Engineer: An aspartate on an exposed strand marks this site, beside a helix rich in glutamates. The target is a two-component system response regulator from Burkholderiales, possibly a single domain of it.

Target: MRTLFVEDNAELREQIGELLAEEGLAVVDCDCAEDALRLYTTQRFDLVITDVSLPQMSGIDLARAILRAQPGAWVVFLSGYALGENLSSFGPHVRALLKPFELEQLQALVEAVRASCSLRA

Starting nanobody: QVQLVESGGGLVQAGDSLRLSCAASGRPLEFLLMGWFRQALGKEREFVAVINSLDDSTYYTDSVKGRFTISRDNAKNTVYLQMNSLKPEDTAVYYCARSRRIRGGRYIVEGGYDYWGQGTQVTVSS

Predicted structure:
């Protein structure tokens, strides 16, 4: 599964990117939402994972732009705090992980996306 | 586990052509960067060529531009290196390498390859 991963902290980006790759994902990472949106509009991605707190354009802004173009897109927010917003209002495949998260939570999300991608493919 | 297996090496004369192949076996994983490296006796491993699977862009080290072509077969998960106009300086063990990551959309010439083959010997006699 081709994954777009957005995180502005370089050390965390490397660490989480490695975990995603170990789960069998093909990972393109970015340090800002603006670059991520450019990649998303020019390339095919099965999954978007974005930190909420990003410089300038937020992960929420990125997710809204993506979901406007593809309402069924898989988008996972990474957050240091519980999101008060109803995730289902963004789309049917929008999820969140609270940092720090357990590996089992990541694995469960990856499996849900795999099952969904198998049905579409 | 994923294994990369190179083939197509051998002994040839200067001016000849060879085609190297690199197949991936085991778990069906998508790779984003696929490249070739080489190591001549007594030297450090050096970059030869890479293909980026996002847009099929390619990059070559200067000494092989115009002579070598990297390509891939989407259906067979195989990467090729067509080597034309071979020179004795091309004598080396050739390794395929692959990455499941592209960091910041950057083209990676060195480092960042986590999957490597065992290598295939190419020997070019004068």
């Amino acid at each position: 599964m081709r994954t777009l991963f957005v995180e502005d902290n370089a050390e965390l980006r490397e660490q989480i990117g490695e975990l995603l790759a170990e789960e069998g994902l093909a990972v393109v990472d970015c340090d800002c939402a603006e670059d991520a949106l450019r990649l998303y509009t020019t390339q095919r991605f099965d999954l978007v994972i974005t930190d909420v707190s990003l410089p300038q354009m937020s992960g929420i802004d990125l997710a809204r732009a993506i979901l406007r173009a593809q309402p069924g897109a898989w988008v996972v927010f990474l957050s240091g705090y519980a999101l008060g917003e109803n995730l289902s209002s963004f789309g049917p495949h929008v999820r969140a992980l609270l940092k720090p998260f357990e590996l089992e939570q990541l694995q469960a999300l990856v499996e849900a996306v795999r099952a969904s991608c198998s049905l579409r493919a | 586990q994923v294994q990369l297996v190179e083939s197509g090496g051998g002994l040839v004369q200067a001016g000849d052509s060879l085609r190297l192949s690199c197949a991936a076996s085991g778990r069906p994983l998508e790779f984003l960067l696929m490249g070739w490296f080489r190591q001549a006796l007594g030297k450090e491993r050096e970059f030869v060529a890479v293909i980026n699977s996002l847009d099929d862009s390619t990059y070559y080290t200067d000494s092989v531009k115009g002579r070598f072509t990297i390509s891939r077969d989407n259906a067979k998960n195989t990467v090729y290196l067509q080597m034309n106009s071979l020179k004795p300086e091309d004598t080396a063990v050739y390794y395929c390498a692959r990455s499941r990551r592209i960091r910041g959309g950057r083209y990676i010439v060195e480092g960042g390859y986590d999957y490597w083959g065992q290598g295939t010997q190419v020997t070019v006699s004068s």

Analyst: That aspartate is the target's D29, numbering each chain sequentially rather than by an antibody scheme. The structures and binding outcomes here all come from computation, not measurement. Each step is compared with the parent sequence, the best design so far.

Engineer: The first step swaps L29F, E30P and G104K in the binder. L29 has no steady contact, E30 salt-bridges target R2 and rests on A26, and G104 in CDR3 hydrogen-bonds through its backbone to target D29. True or false: these swaps cost binding.

Analyst: True, predicted binding drops sharply, and no reliable pose emerges. Losing the salt bridge or crowding the backbone pairing could matter, but the swaps cannot be separated.

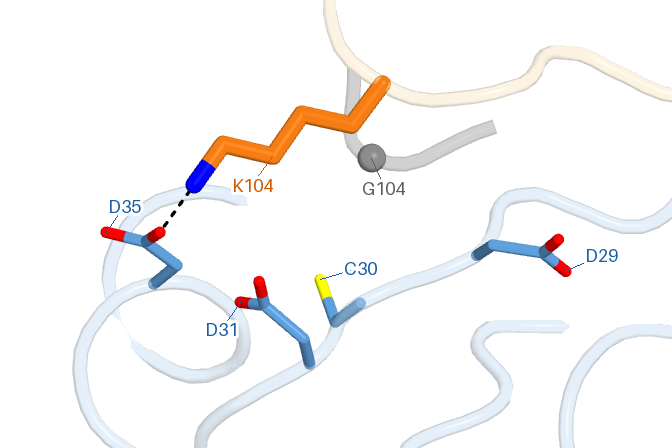
G104K near target D29, C30, D31 and D35, with the old side chain gray, the new one orange and target residues blue. These views use one predicted model apiece and draw its polar contacts as dashes; the discussion ignores those that don't recur across predictions.

Engineer: Assuming E30R and G104N are built instead, replacing that same R2 partner and D29-bonded glycine, would they beat the parent sequence?

Analyst: Most likely, yes, by the prediction, and both carry forward. N104 keeps a backbone bond to target D29 and adds packing against C30 and L39, while R30 only grazes A26. Binder R27 and R100 gain salt bridges to target E22, though R100 leaves G24 and L32 leaves V27. Extra packing and positive charge plausibly suit this acidic site, but neither swap is isolated.

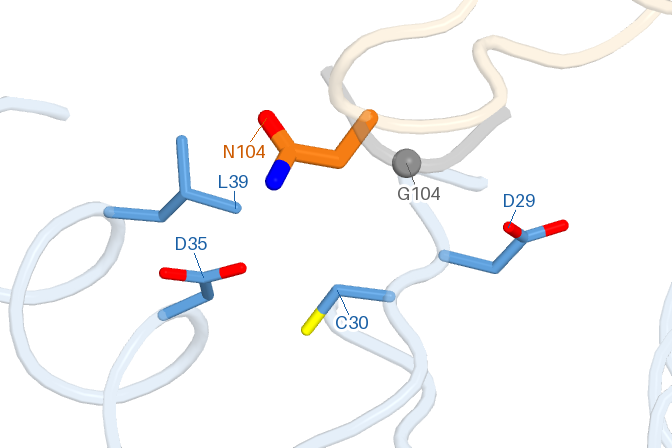
G104N beside target D29, C30, D35 and L39.

Engineer: Binder I102 pairs its backbone with target V27 and D29 and lies against V28, while R103 salt-bridges E14. Would I102L with R103L be preferred?

Analyst: No, the parent sequence is predicted to bind far better, and the variant's placement is uncertain. Leucine cannot form that salt bridge and favors strands less than isoleucine does, so either swap may contribute.

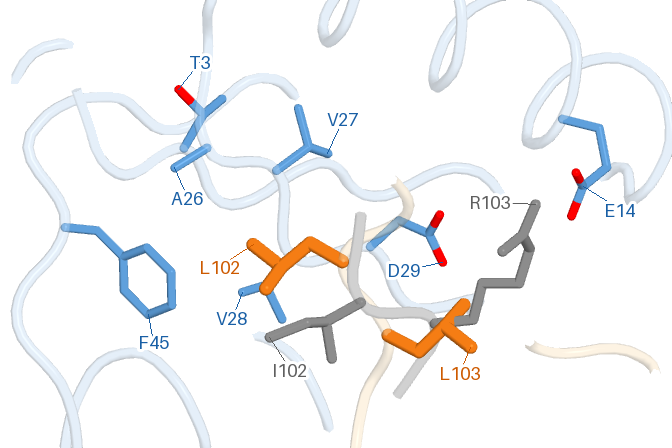
I102L and R103L, overlaid on the earlier pose, near target E14, V27, V28 and D29.

Engineer: L32 in the binder's CDR1 rests on target A26. Does L32N make a weaker binder?

Analyst: Yes, much weaker in the model, with no dependable pose. This swap stands alone, which suggests that the small hydrophobic contact matters, or that leucine helps shape the loop.

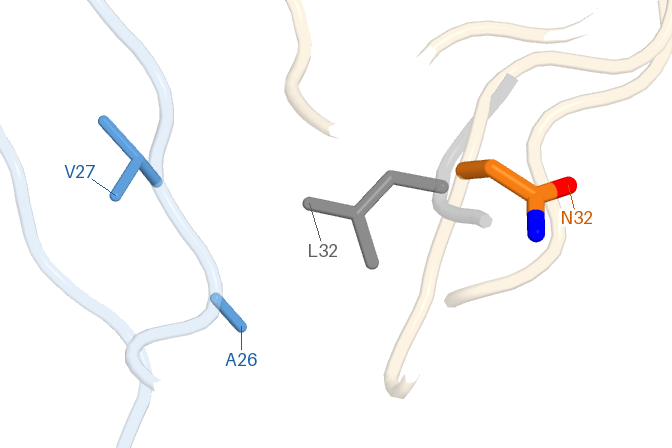
L32N beside target A26 and V27.

Engineer: Binder R100 salt-bridges target E18 and E22 and touches A21. R101 salt-bridges E14 and D29, bonds to E14's backbone and lies against G17 and V27. With I102 on the target strand, is the trio R100K, R101Y and I102W neutral?

Analyst: No, it is predicted to be highly detrimental, leaving no credible complex. Tyrosine removes a charge between acids, tryptophan may crowd the strand, and lysine offers fewer hydrogen bonds than arginine. Their shares are unknown.

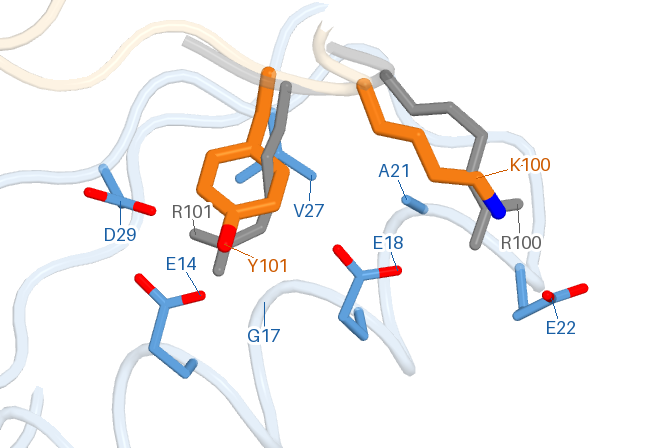
R101Y and R100K, overlaid on the earlier pose, near target E14, E18, E22 and D29.

Engineer: Binder R27 salt-bridges target E22, and L32 still covers A26. How do R27K and L32R affect the thermodynamic favorability of binding?

Analyst: The computed favorability falls steeply, and the pose is unresolved. Lysine keeps the charge, so the likelier cause is another polar replacement for L32, echoing L32N.

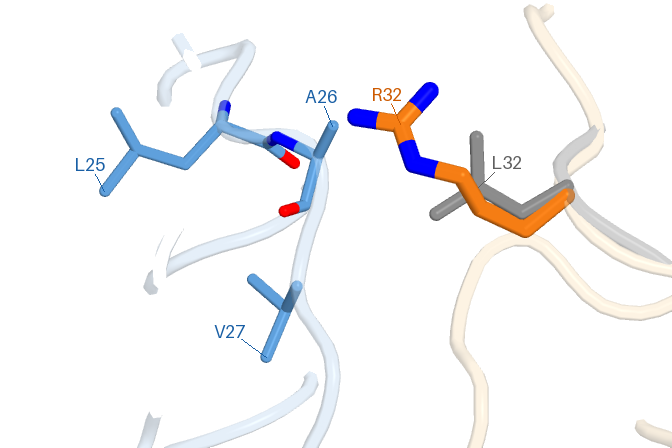
L32R, overlaid on the earlier pose, near target L25, A26 and V27.

Engineer: True or false: R100S and I102K cost binding, given that R100 pairs with the target's helix glutamates and I102 covers V28.

Analyst: True, the predicted loss is large, with no trustworthy docking. Serine cannot replace those salt bridges, and lysine puts charge against a hydrophobic side chain. Either could be enough.

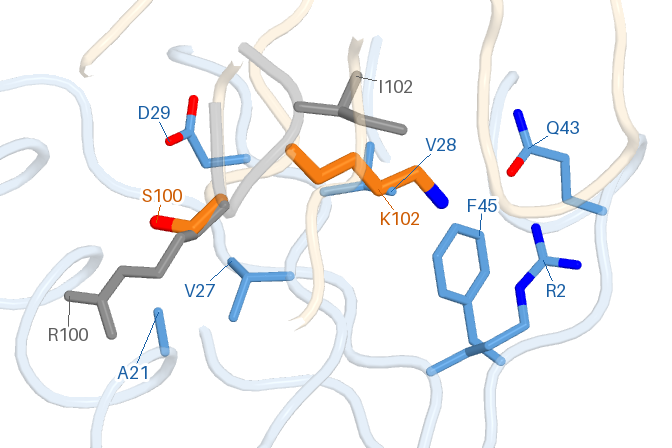
I102K and R100S, overlaid on the earlier pose, near target R2, A21, V28 and D29.

Engineer: L54 in the binder's CDR2 leans on target R2, and N104 meets D29, C30 and L39. Would a variant with L54M and N104D beat the parent sequence?

Analyst: Probably not; it is predicted to fall far short, without a convincing pose. Aspartate is nearly asparagine's shape but brings negative charge near target D29 and D35. Repulsion is plausible, though L54M may contribute.

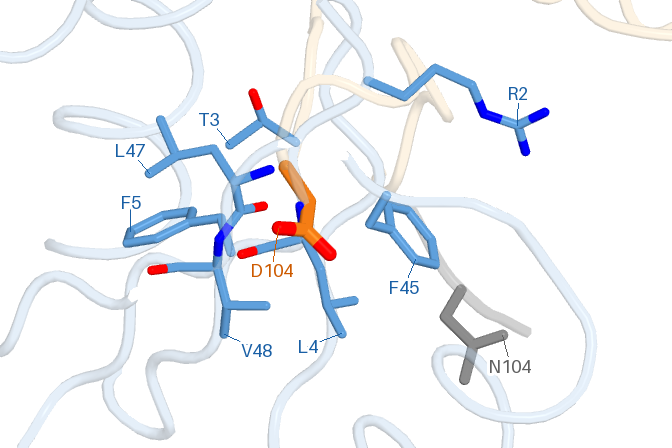
N104D, overlaid on the earlier pose, with target R2, F5, F45 and L47 drawn.

Engineer: Binder R30 just brushes target A26, while M34 and S99 have no lasting contact. Would R30E, M34Q and S99A together be preferred?

Analyst: No, the parent sequence binds far better in the prediction. None of the new residues holds a steady contact, so E30 does not recover its original salt bridge to target R2. Reversing charge near an acidic surface might explain the loss.

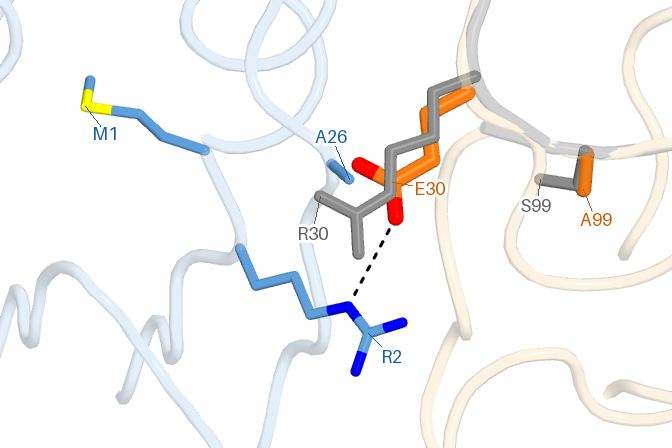
R30E and S99A, with the old binder overlaid on the new pose, near target M1, R2 and A26.

Engineer: Does M34Q alone, at that noncontacting position, weaken the binder?

Analyst: No, predicted binding is about unchanged, and the parent sequence stays. Q34 also stays clear of the target, so it is unlikely to explain the previous loss by itself.

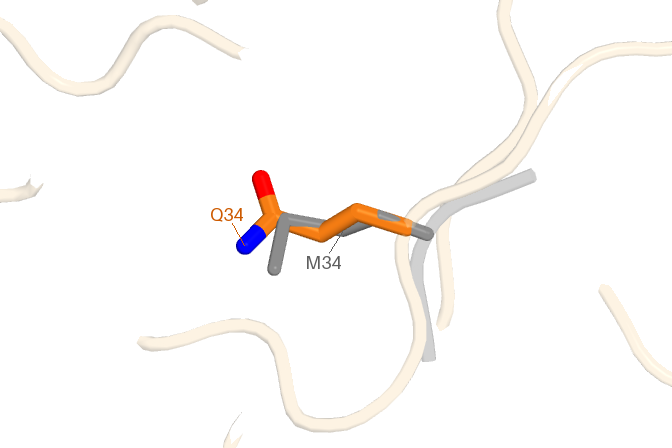
M34Q, with no target residue close enough to draw.

Engineer: Is combining M34Q, S99A and I108F neutral? None of those binder residues steadily touches the target.

Analyst: No, it is predicted to be beneficial, and all three carry forward. The new side chains make no steady contact either, but binder R30 gains a hydrogen bond to target G24's backbone, and binder D114 no longer sits near the like-charged E18. An indirect change in loop shape could be responsible. This also casts suspicion on R30E in the earlier trio.

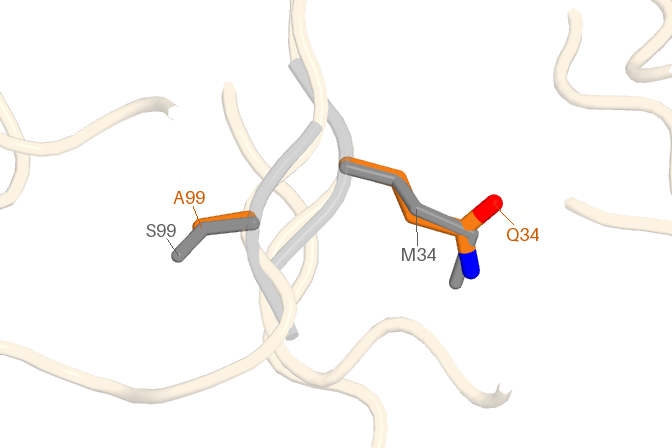
M34Q and S99A, with no target residue close enough to draw.

Engineer: Binder R101 still bridges target E14 and D29 and lies against G17 and V27. What does R101H do to the favorability of binding?

Analyst: It goes down in the model. H101 keeps the G17 and V27 packing and hydrogen-bonds to D29, but the salt bridges vanish. Binder R100 gains packing on target E22, while R30 loses its G24 bond. Histidine is probably too short and too weakly charged to span the acids.

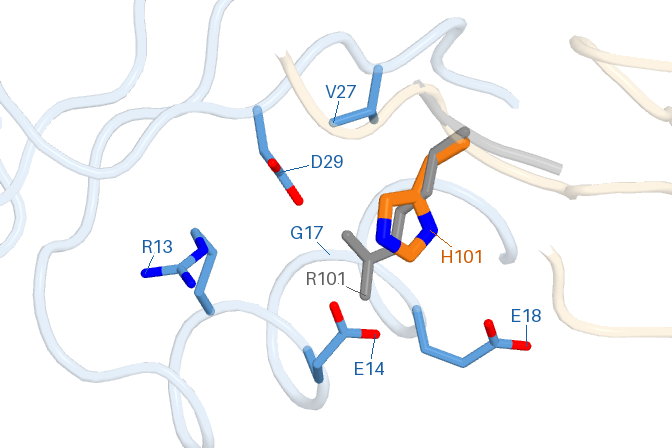
R101H among target E14, G17, V27 and D29.

Engineer: Y107 in the binder's CDR3 has no persistent target contact. True or false: Y107E costs binding.

Analyst: False; it is predicted to gain binding and joins the parent sequence. E107 makes no steady contact either, so the contacts leave this gain unexplained.

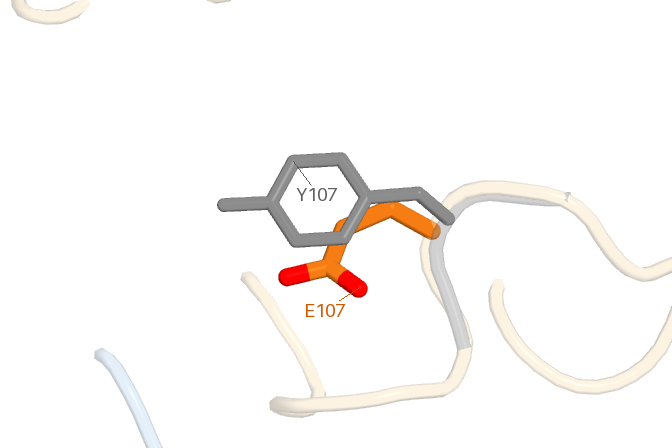
Y107E, with no target residue close enough to draw.

Engineer: Binder L54 touches target R2, R101 bridges E14 and D29, and I102 pairs with the strand. Would L54G, R101E and I102Y beat the parent sequence?

Analyst: Probably not; predicted binding is far poorer, with no reliable pose. Glutamate between acids should repel, glycine gives up packing, and tyrosine may be too bulky, though no swap is isolated.

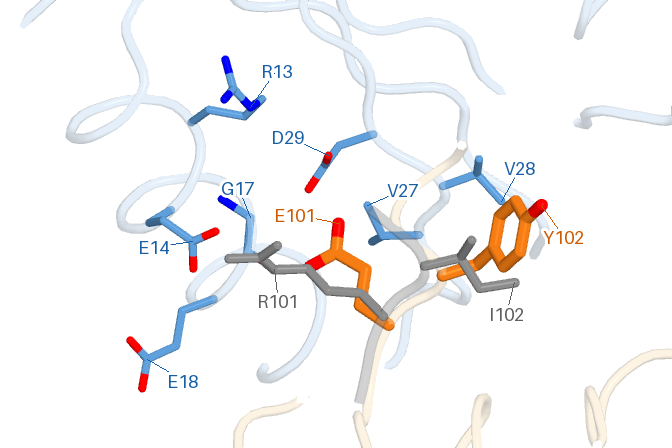
R101E and I102Y, overlaid on the earlier pose, near target E14, V27, V28 and D29.

Engineer: Binder R30 bonds to target G24, R101 holds its acids, and R106 sits near the like-charged target R13. Would R30Y, R101N and R106Q be preferred?

Analyst: No, the parent sequence is expected to bind far better, and the variant's pose is unsettled. Any relief of repulsion at R106 may be outweighed by losing the other arginines, consistent with R101H.

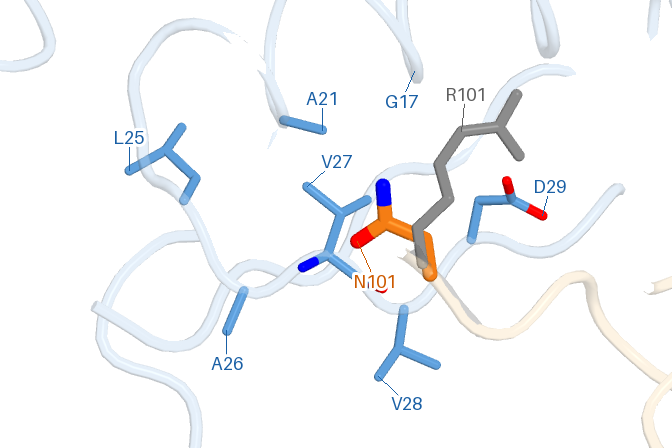
R101N, overlaid on the earlier pose, near target G17, A21, V27 and D29.

Engineer: Which design comes out best, and what does this target want?

Analyst: The best carries E30R, M34Q, S99A, G104N, Y107E and I108F. It is predicted to bind far better than the start, with a confidently modelled interface.

Final sequence: QVQLVESGGGLVQAGDSLRLSCAASGRPLRFLLQGWFRQALGKEREFVAVINSLDDSTYYTDSVKGRFTISRDNAKNTVYLQMNSLKPEDTAVYYCARARRIRNGREFVEGGYDYWGQGTQVTVSS

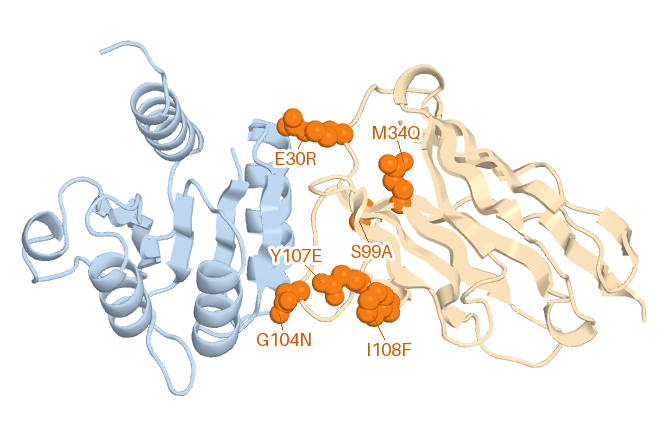
The whole final complex, with the target pale blue, the binder pale orange and changed side chains as orange spheres.

Analyst: The predictions favor a CDR3 that pairs its backbone with target V27 and D29, using I102 to cover V28 and a compact, neutral N104 against C30 and L39. They favor arginines facing the target's acids: R101 at E14 and D29, R103 at E14, and R27 and R100 at E22. Binder R30 bonds to target G24, while hydrophobic L32 and L54 rest on A26 and R2.

The clearest things to avoid, from single swaps, are a polar residue at binder position 32 and loss of arginine at 101. Combined swaps also warn against replacing I102 or putting acids at 30, 101 or 104. Away from the contacts there is more freedom, and even an added acid, E107, is favored.